Biochemist: Which surface of the target, the sulfurtransferase complex subunit TusD from Buchnera aphidicola, does this nanobody cover?

Structural biologist: A patch of strands, loops and neighbouring helices. Every structure and outcome here is a model's prediction, not a laboratory measurement.

Biochemist: The target sequence is MKYMLVITGPIYGNQNAITGLLFARNLFSSGNNISSIFFYCNGVTNANINYSPDYNEFNLLQAWIDLHKKFRVKLKICTSAALRRGVISNKKKNMNQISIHFQFIGLIEIVQEMKNCDRIIQF

The starting nanobody is QVQLVESGGGLVQAGGSLRLSCAASGFTSDRYIFYWYRQAPGKEREWVAAINVGIERTEYADSVKGRFTISRDNAKNTVYLQMNSLKPEDTAVYYCYVAYLGTYWGQGTQVTVSA

Here is the predicted structure of the unmutated complex.
């Protein structure tokens, strides 16, 4: 079964994004596929490389990156939601707040991908 | 339709250099990430280097930092992996991989580093 996960929960402040991560891990262990994980609304903060957990706290950004590296699941960040929240990359100013493992995507492209998924689950 | 063609593999002595190429076609935007992966005999395919075209940033696996350089020719949509100071443990099939709207792999190119 092919899934898309939509993460609207922020990297810090509630448990929605980490719940989404745990669900994604369970999907892969159960033999399901995840087409991509789409970060939207406050979920775009999950891609921010300036996130700095305390040394005793779970590093959710690294957990997303590890999931991507292990299973090659695509990590996609909504361009407009990221801009509205100051999660940006400016090529000309050599300024980057986003992990390289996250891909900017627009609404038209993500909707096309959703058509090819069996289930879409939001966190 | 997206196509990936690797080239530049071969046999080289330890300490030598090779430059791999991945020619890509069929993209409609610059919102993609190029990866190089490699697979040694009897091992799982491992990540080597990445270039995020959309944000123009690169990252390397610890085992190759300082020795390998990933780069892109903007005009030809071709990604390179410059491999310097090669070691026998770098022997593997090297794959170009692209994350875009879908997932695309090249056929692989063999790199063999003799002692």
């Amino acid at each position: 079964m092919k899934y898309m996960l939509v993460i609207t929960g922020p990297i810090y402040g509630n448990q929605n994004a980490i719940t989404g991560l745990l669900f994604a891990r369970n999907l892969f262990s159960s033999g399901n596929n995840i087409s991509s994980i789409f970060f939207y609304c406050n979920g775009v903060t999950n891609a921010n490389i300036n996130y700095s957990p305390d040394y005793n706290e779970f590093n959710l950004l690294q957990a997303w990156i590890d999931l991507h590296k292990k299973f090659r699941v695509k990590l996609k960040i909504c361009t407009s939601a990221a801009l509205r929240r100051g999660v940006i990359s400016n090529k000309k100013k050599n300024m980057n707040q986003i992990s390289i493992h996250f891909q900017f995507i627009g609404l038209i492209e993500i909707v096309q991908e959703m058509k090819n998924c069996d289930r879409i689950i939001q966190f | 339709q997206v196509q990936l063609v690797e080239s530049g593999g071969g046999l080289v002595q330890a300490g030598g250099s090779l430059r791999l190429s991945c020619a890509a076609s069929g993209f409609t935007s610059d919102r993609y990430i190029f990866y190089w992966y490699r697979q040694a005999p009897g091992k799982e395919r491992e990540w080597v280097a990445a270039i995020n075209v959309g944000i123009e940033r690169t990252e390397y696996a610890d085992s190759v930092k300082g020795r390998f350089t990933i780069s892109r020719d903007n005009a030809k949509n071709t990604v390179y992996l410059q491999m310097n100071s090669l070691k026998p443990e770098d022997t593997a099939v090297y794959y170009c991989y692209v994350a875009y709207l879908g997932t695309y792999w090249g056929q692989g190119t063999q790199v063999t580093v003799s002692a």

Numbering is sequential along each chain, with no antibody scheme. For the first round, is A99V in CDR3 predicted to bind more strongly, more weakly or the same?

Structural biologist: More strongly, so it becomes the current lead. The starting design has no reliable placement, whereas Val99 rests against the target's Lys74. Its branched side chain probably offers more surface to lysine's hydrocarbon stem.

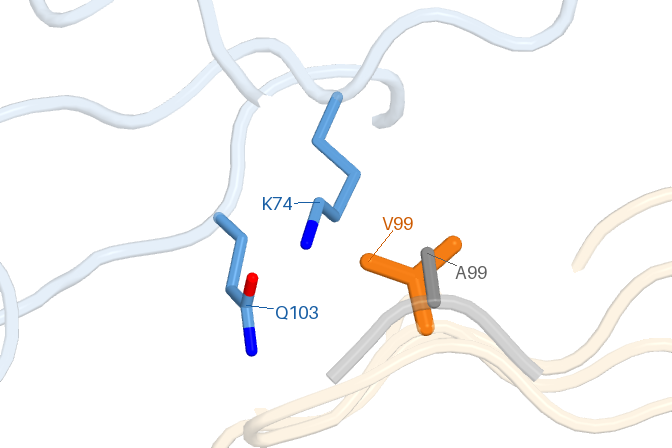
A99V near the target's Lys74 and Gln103, with the old side chain gray, the new one orange and target residues blue. The close-ups each come from a single predicted structure, whose polar contacts are dashed; the text counts only contacts that most of the models share.

Biochemist: Would R57Q+G102P, in CDR2 and CDR3, change predicted binding?

Structural biologist: Yes, it is far weaker, and we keep the lead. Arg57 lies against the target's Asn96 and Ile100, and Gly102 grazes its Lys74; the variant cannot be placed reliably. Glutamine's shorter reach or proline's rigidity could be responsible.

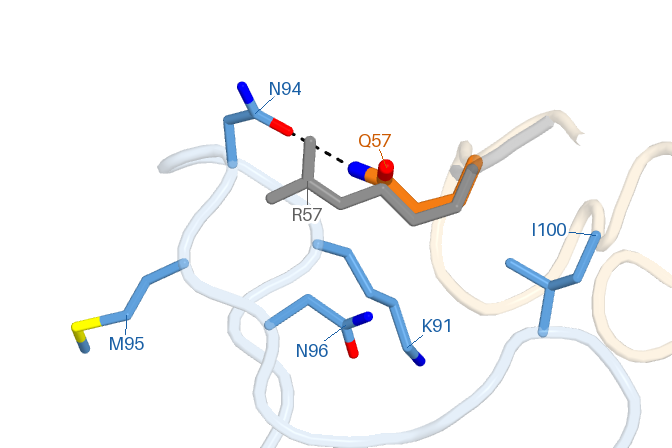
R57Q near the target's Lys91, Asn96 and Ile100.

Biochemist: Is T58S+L101R, in the same loops, expected to be stronger or weaker?

Structural biologist: Neither, so the lead stays. Serine brushes the target's Ile100 just as threonine does. Arg101 replaces leucine's packing against the target's Glu109 with a salt bridge and adds a backbone hydrogen bond to its Lys74. Exposed salt bridges often gain little, since water competes for the charges.

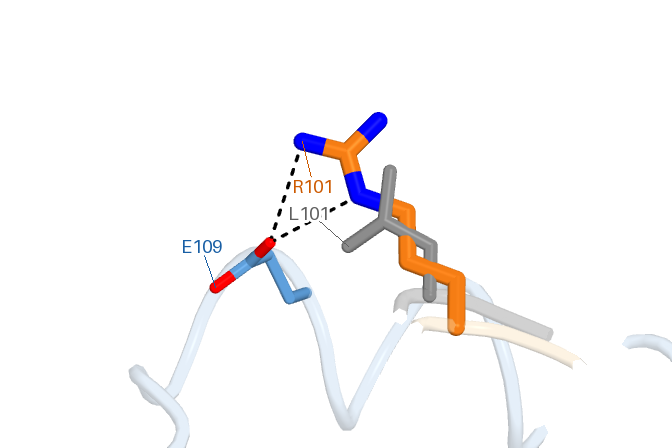
L101R beside the target's Glu109.

Biochemist: How do the predictions class Y32A+I33L+A50L, across CDR1 and CDR2?

Structural biologist: As a weaker binder, with an uncertain pose, so we drop it. In the lead, Ile33 sits against the target's His101 and Gln103, while Tyr32 grazes that Gln103 and Ala50 the target's Ile100. Reshaping these side chains may spoil the fit, but no single one can be blamed.

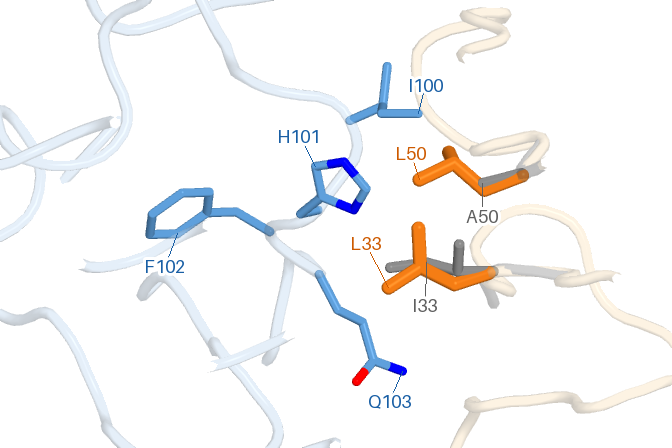
I33L and A50L, laid onto the earlier design's pose, near the target's Ile100, His101 and Gln103.

Biochemist: Would I55P+T58Y+T103Q, in CDR2 and CDR3, bind any differently?

Structural biologist: Yes, far more weakly by prediction, and it is discarded. Ile55 nestles against the target's Ser89, Ile100 and Phe104, Thr58 skims that Ile100, and Thr103 leans on the target's Lys74. The variant has no dependable pose. Proline may disturb the hydrophobic contact, though the other substitutions could matter too.

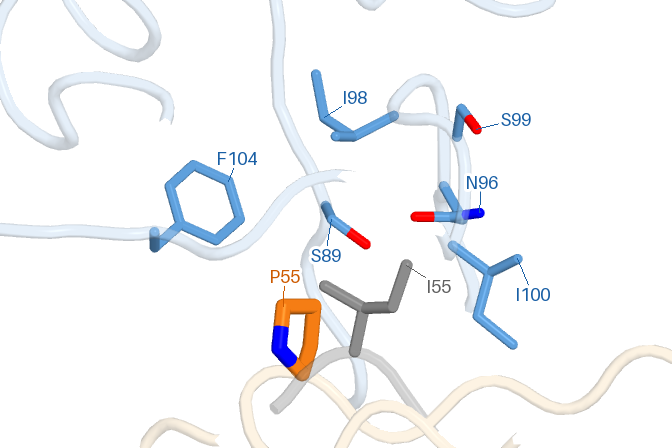
I55P near the target's Ser89, Ile100 and Phe104.

Biochemist: Does Y97D+Y100A in CDR3 look stronger or weaker?

Structural biologist: Predicted binding is equivalent, so both tyrosines stay. Asp97 trades packing against the target's Arg72 for a salt bridge, and Ala100's backbone bonds to the target's Lys76 instead of its Gln103. The binder's Ile33 gains contact with the target's Phe102, while Arg31 loses a backbone bond to the target's Gln103 and Ile55 leaves its Phe104. Gains and losses apparently cancel.

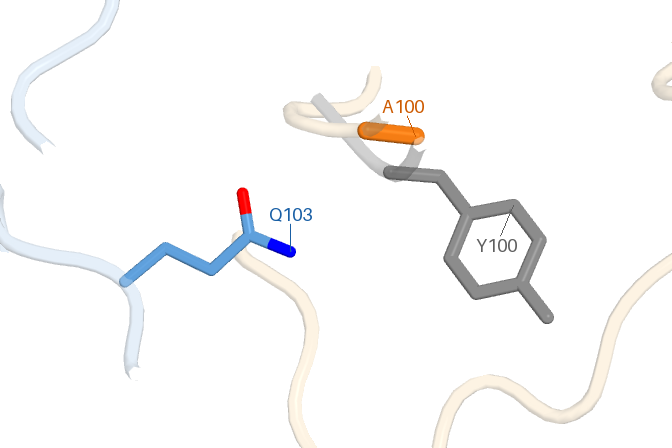
Y100A beside the target's Gln103.

Biochemist: Where does R57Y in CDR2 fall: stronger, weaker or unchanged?

Structural biologist: Far weaker in the model, with no trustworthy pose, so Arg57 stays. This isolates the position: a long, flexible cation seems to fit along the target's Asn96 and Ile100 better than a rigid ring.

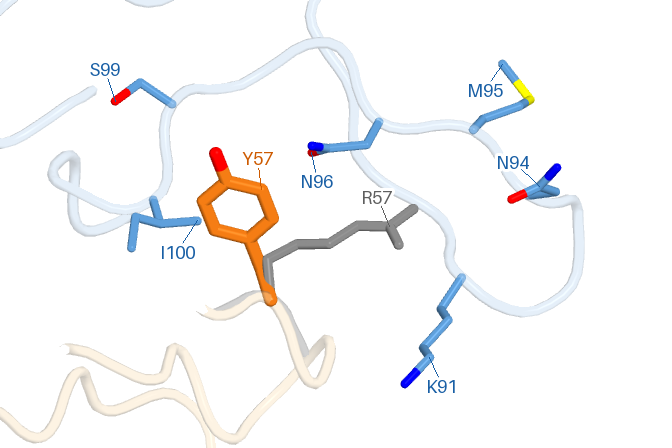
R57Y, laid onto the earlier design's pose, near the target's Asn96 and Ile100.

Biochemist: Would R31N+L101K, in CDR1 and CDR3, shift predicted binding?

Structural biologist: Yes, it strengthens, and both are carried forward. Asn31 keeps the backbone hydrogen bond to the target's Gln103. It gives up arginine's salt bridge to the target's Glu109 and packing against its Phe104, but hydrogen-bonds to that phenylalanine's backbone. Lys101 exchanges leucine's contact with Glu109 for a backbone bond to the target's Lys74. Arg101 made that bond without overall gain, hinting at Asn31, though neither substitution is isolated.

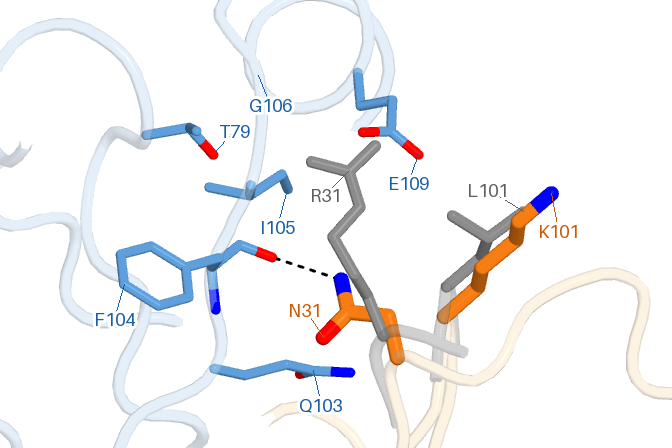
R31N and L101K near the target's Gln103, Phe104 and Glu109.

Biochemist: Which describes Y97H in CDR3, stronger or weaker?

Structural biologist: Neither; it is predicted to match the lead, which stands. The smaller ring only skims the target's Arg72, where tyrosine lies against it. The binder's Arg57 gains a hydrogen bond to the target's Asn96, while Glu56 loses its packing and salt bridge with the target's Lys91. Position 97 seems tolerant.

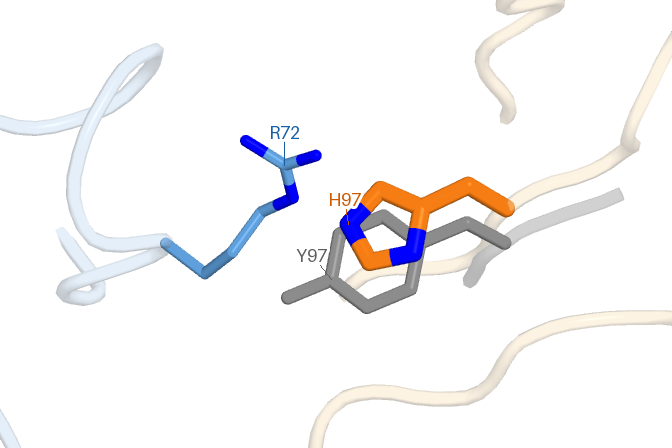
Y97H beside the target's Arg72.

Biochemist: How would you sort I33M+N52L, in CDR1 and CDR2?

Structural biologist: As far weaker by prediction, with no reliable placement, so it is dropped. Ile33 contacts the target's His101. Asn52 rests on the target's Ile100 and hydrogen-bonds to the backbone of that residue and Phe102. Leucine is similar in size but cannot supply those bonds, a plausible cause, though methionine may contribute.

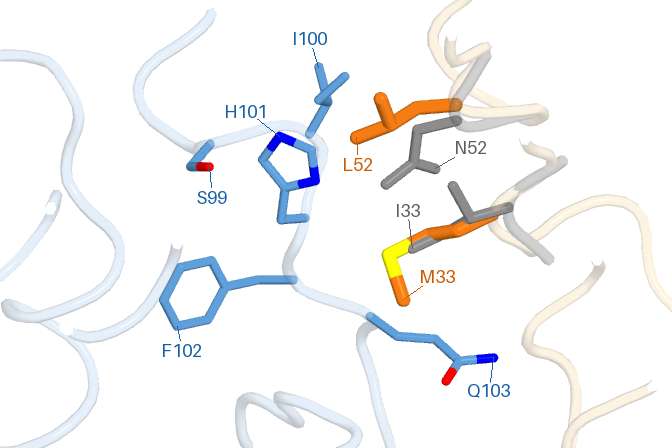
I33M and N52L, laid onto the earlier design's pose, near the target's Ile100, His101 and Phe102.

Biochemist: Would N52Y alone bind differently from the lead?

Structural biologist: Yes, far more weakly in the model, and the pose becomes uncertain. Asn52 stays. Tyrosine can hydrogen-bond, but its hydroxyl probably sits too far out to replace the compact amide against the target's backbone.

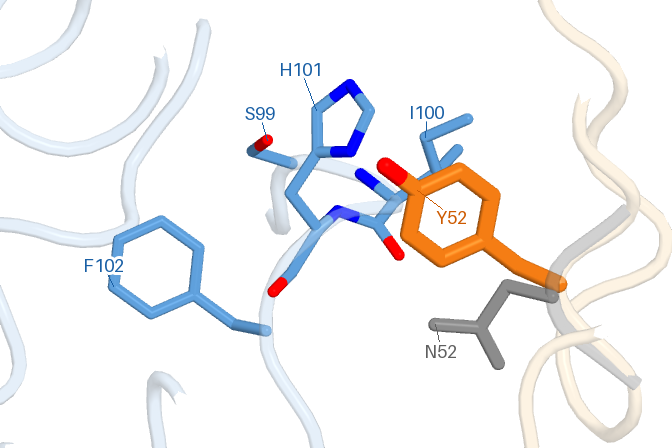
N52Y, laid onto the earlier design's pose, near the target's Ile100 and Phe102.

Biochemist: Is I55F in CDR2 stronger or weaker?

Structural biologist: It is predicted stronger and becomes the current lead. Phenylalanine keeps isoleucine's contacts with the target's Ser89, Ile100 and Phe104, and also reaches Ile98. The binder's Arg57 now hydrogen-bonds to that Ile98's backbone, and Val99's backbone to the target's Gln103. The broader ring apparently fills this mostly hydrophobic patch better.

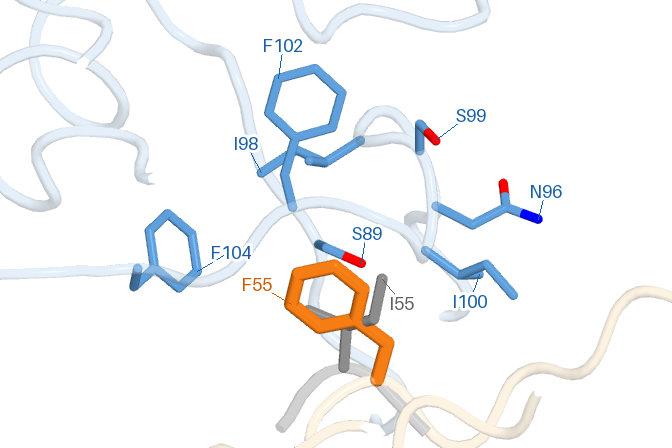
I55F among the target's Ser89, Ile98, Ile100 and Phe104.

Biochemist: Which bin takes N52W+F55Y in CDR2?

Structural biologist: Far weaker predicted binding, without a credible pose, so the lead holds. Tryptophan removes the amide that bonds to the target's Ile100 and Phe102, and tyrosine brings a hydroxyl to Phe55's hydrophobic patch. The earlier results at position 52 suggest tryptophan could suffice, so Tyr55 cannot be judged.

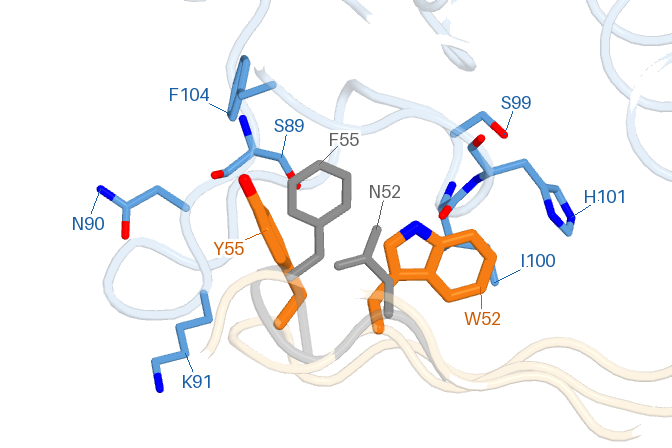
N52W and F55Y, laid onto the earlier design's pose, near the target's Ser89, Ile100 and Phe104.

Biochemist: Would G54L+G102D, in CDR2 and CDR3, make a difference?

Structural biologist: Yes, predicted binding is stronger, and we keep both. Leu54 brushes the target's Phe104, where glycine makes no steady contact. Asp102, like glycine, only grazes the target's Lys74. Complementary charge might help, but these light contacts hardly explain the gain.

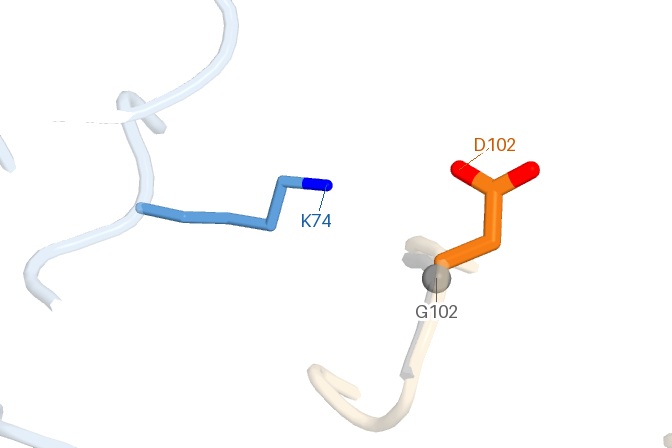
G102D beside the target's Lys74.

Biochemist: Is S29D+Y35N+V53I, across CDR1 and CDR2, stronger or weaker?

Structural biologist: Stronger in the model, making it the current lead. Positions 29 and 53 have no lasting target contact before or after. Tyr35 packs against and hydrogen-bonds to the target's His68 and His101, whereas Asn35 merely skims His68. The contacts do not explain this result.

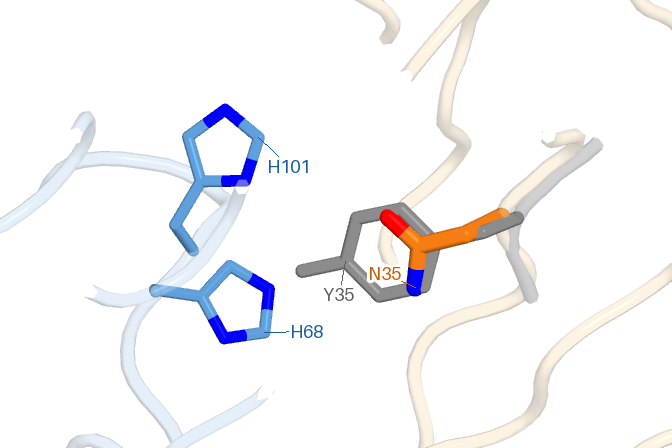
Y35N near the target's His68 and His101.

Biochemist: And T103S in CDR3: stronger, weaker or unchanged?

Structural biologist: Essentially unchanged by prediction, so Thr103 stays. Serine, one methyl smaller, loses contact with the target's Lys74, and the binder's Ile33 slips off the target's Gln103. Both contacts seem dispensable.

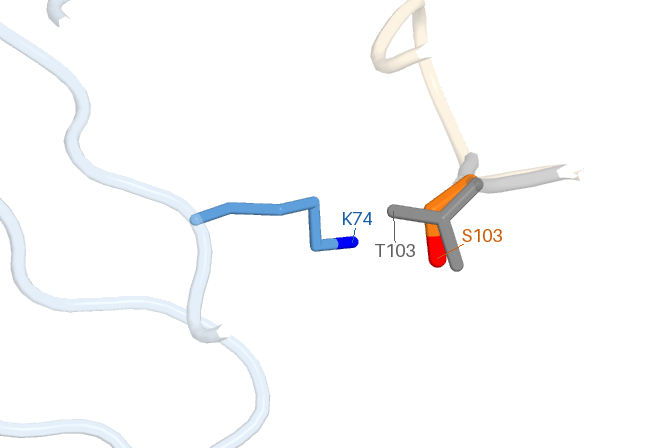
T103S beside the target's Lys74.

Biochemist: Which design is best overall?

Structural biologist: The one carrying S29D+R31N+Y35N+V53I+G54L+I55F+A99V+L101K+G102D. It is predicted to bind far better than the start, with a confidently modelled interface. Its sequence is QVQLVESGGGLVQAGGSLRLSCAASGFTDDNYIFNWYRQAPGKEREWVAAINILFERTEYADSVKGRFTISRDNAKNTVYLQMNSLKPEDTAVYYCYVVYKDTYWGQGTQVTVSA

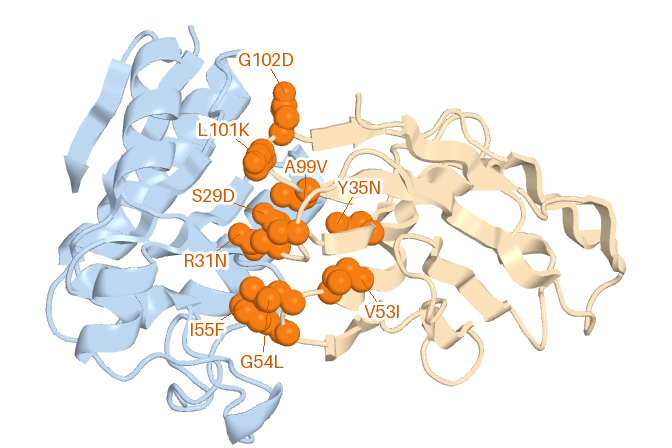
The final complex, with the target pale blue, the binder pale orange and side chains that differ from the start as orange spheres.

Biochemist: What does this target want from a binder?

Structural biologist: The predictions favor a close fit along its Ile98 to Phe104 stretch. On the binder, that means a compact amide at 52 for backbone hydrogen bonds, phenylalanine at 55 for the hydrophobic patch, and arginine at 57. Valine at 99 suits the target's Lys74, and Asn31 adds backbone bonds, though its benefit is not isolated.

Around that core, the binder's Glu56 and Glu59 pair with the target's Lys91 and Lys69. Ile33 and Trp47 meet the target's His101, while Tyr37, Tyr97 and Trp105 surround its Arg72.

The predictions disfavor hydrophobic or bulky replacements at binder position 52 and tyrosine at 57. Prolines at 55 and 102 are suspect, but appear only in combinations. Positions 97 and 103 look forgiving, and neither added salt bridge brings its variant a predicted gain.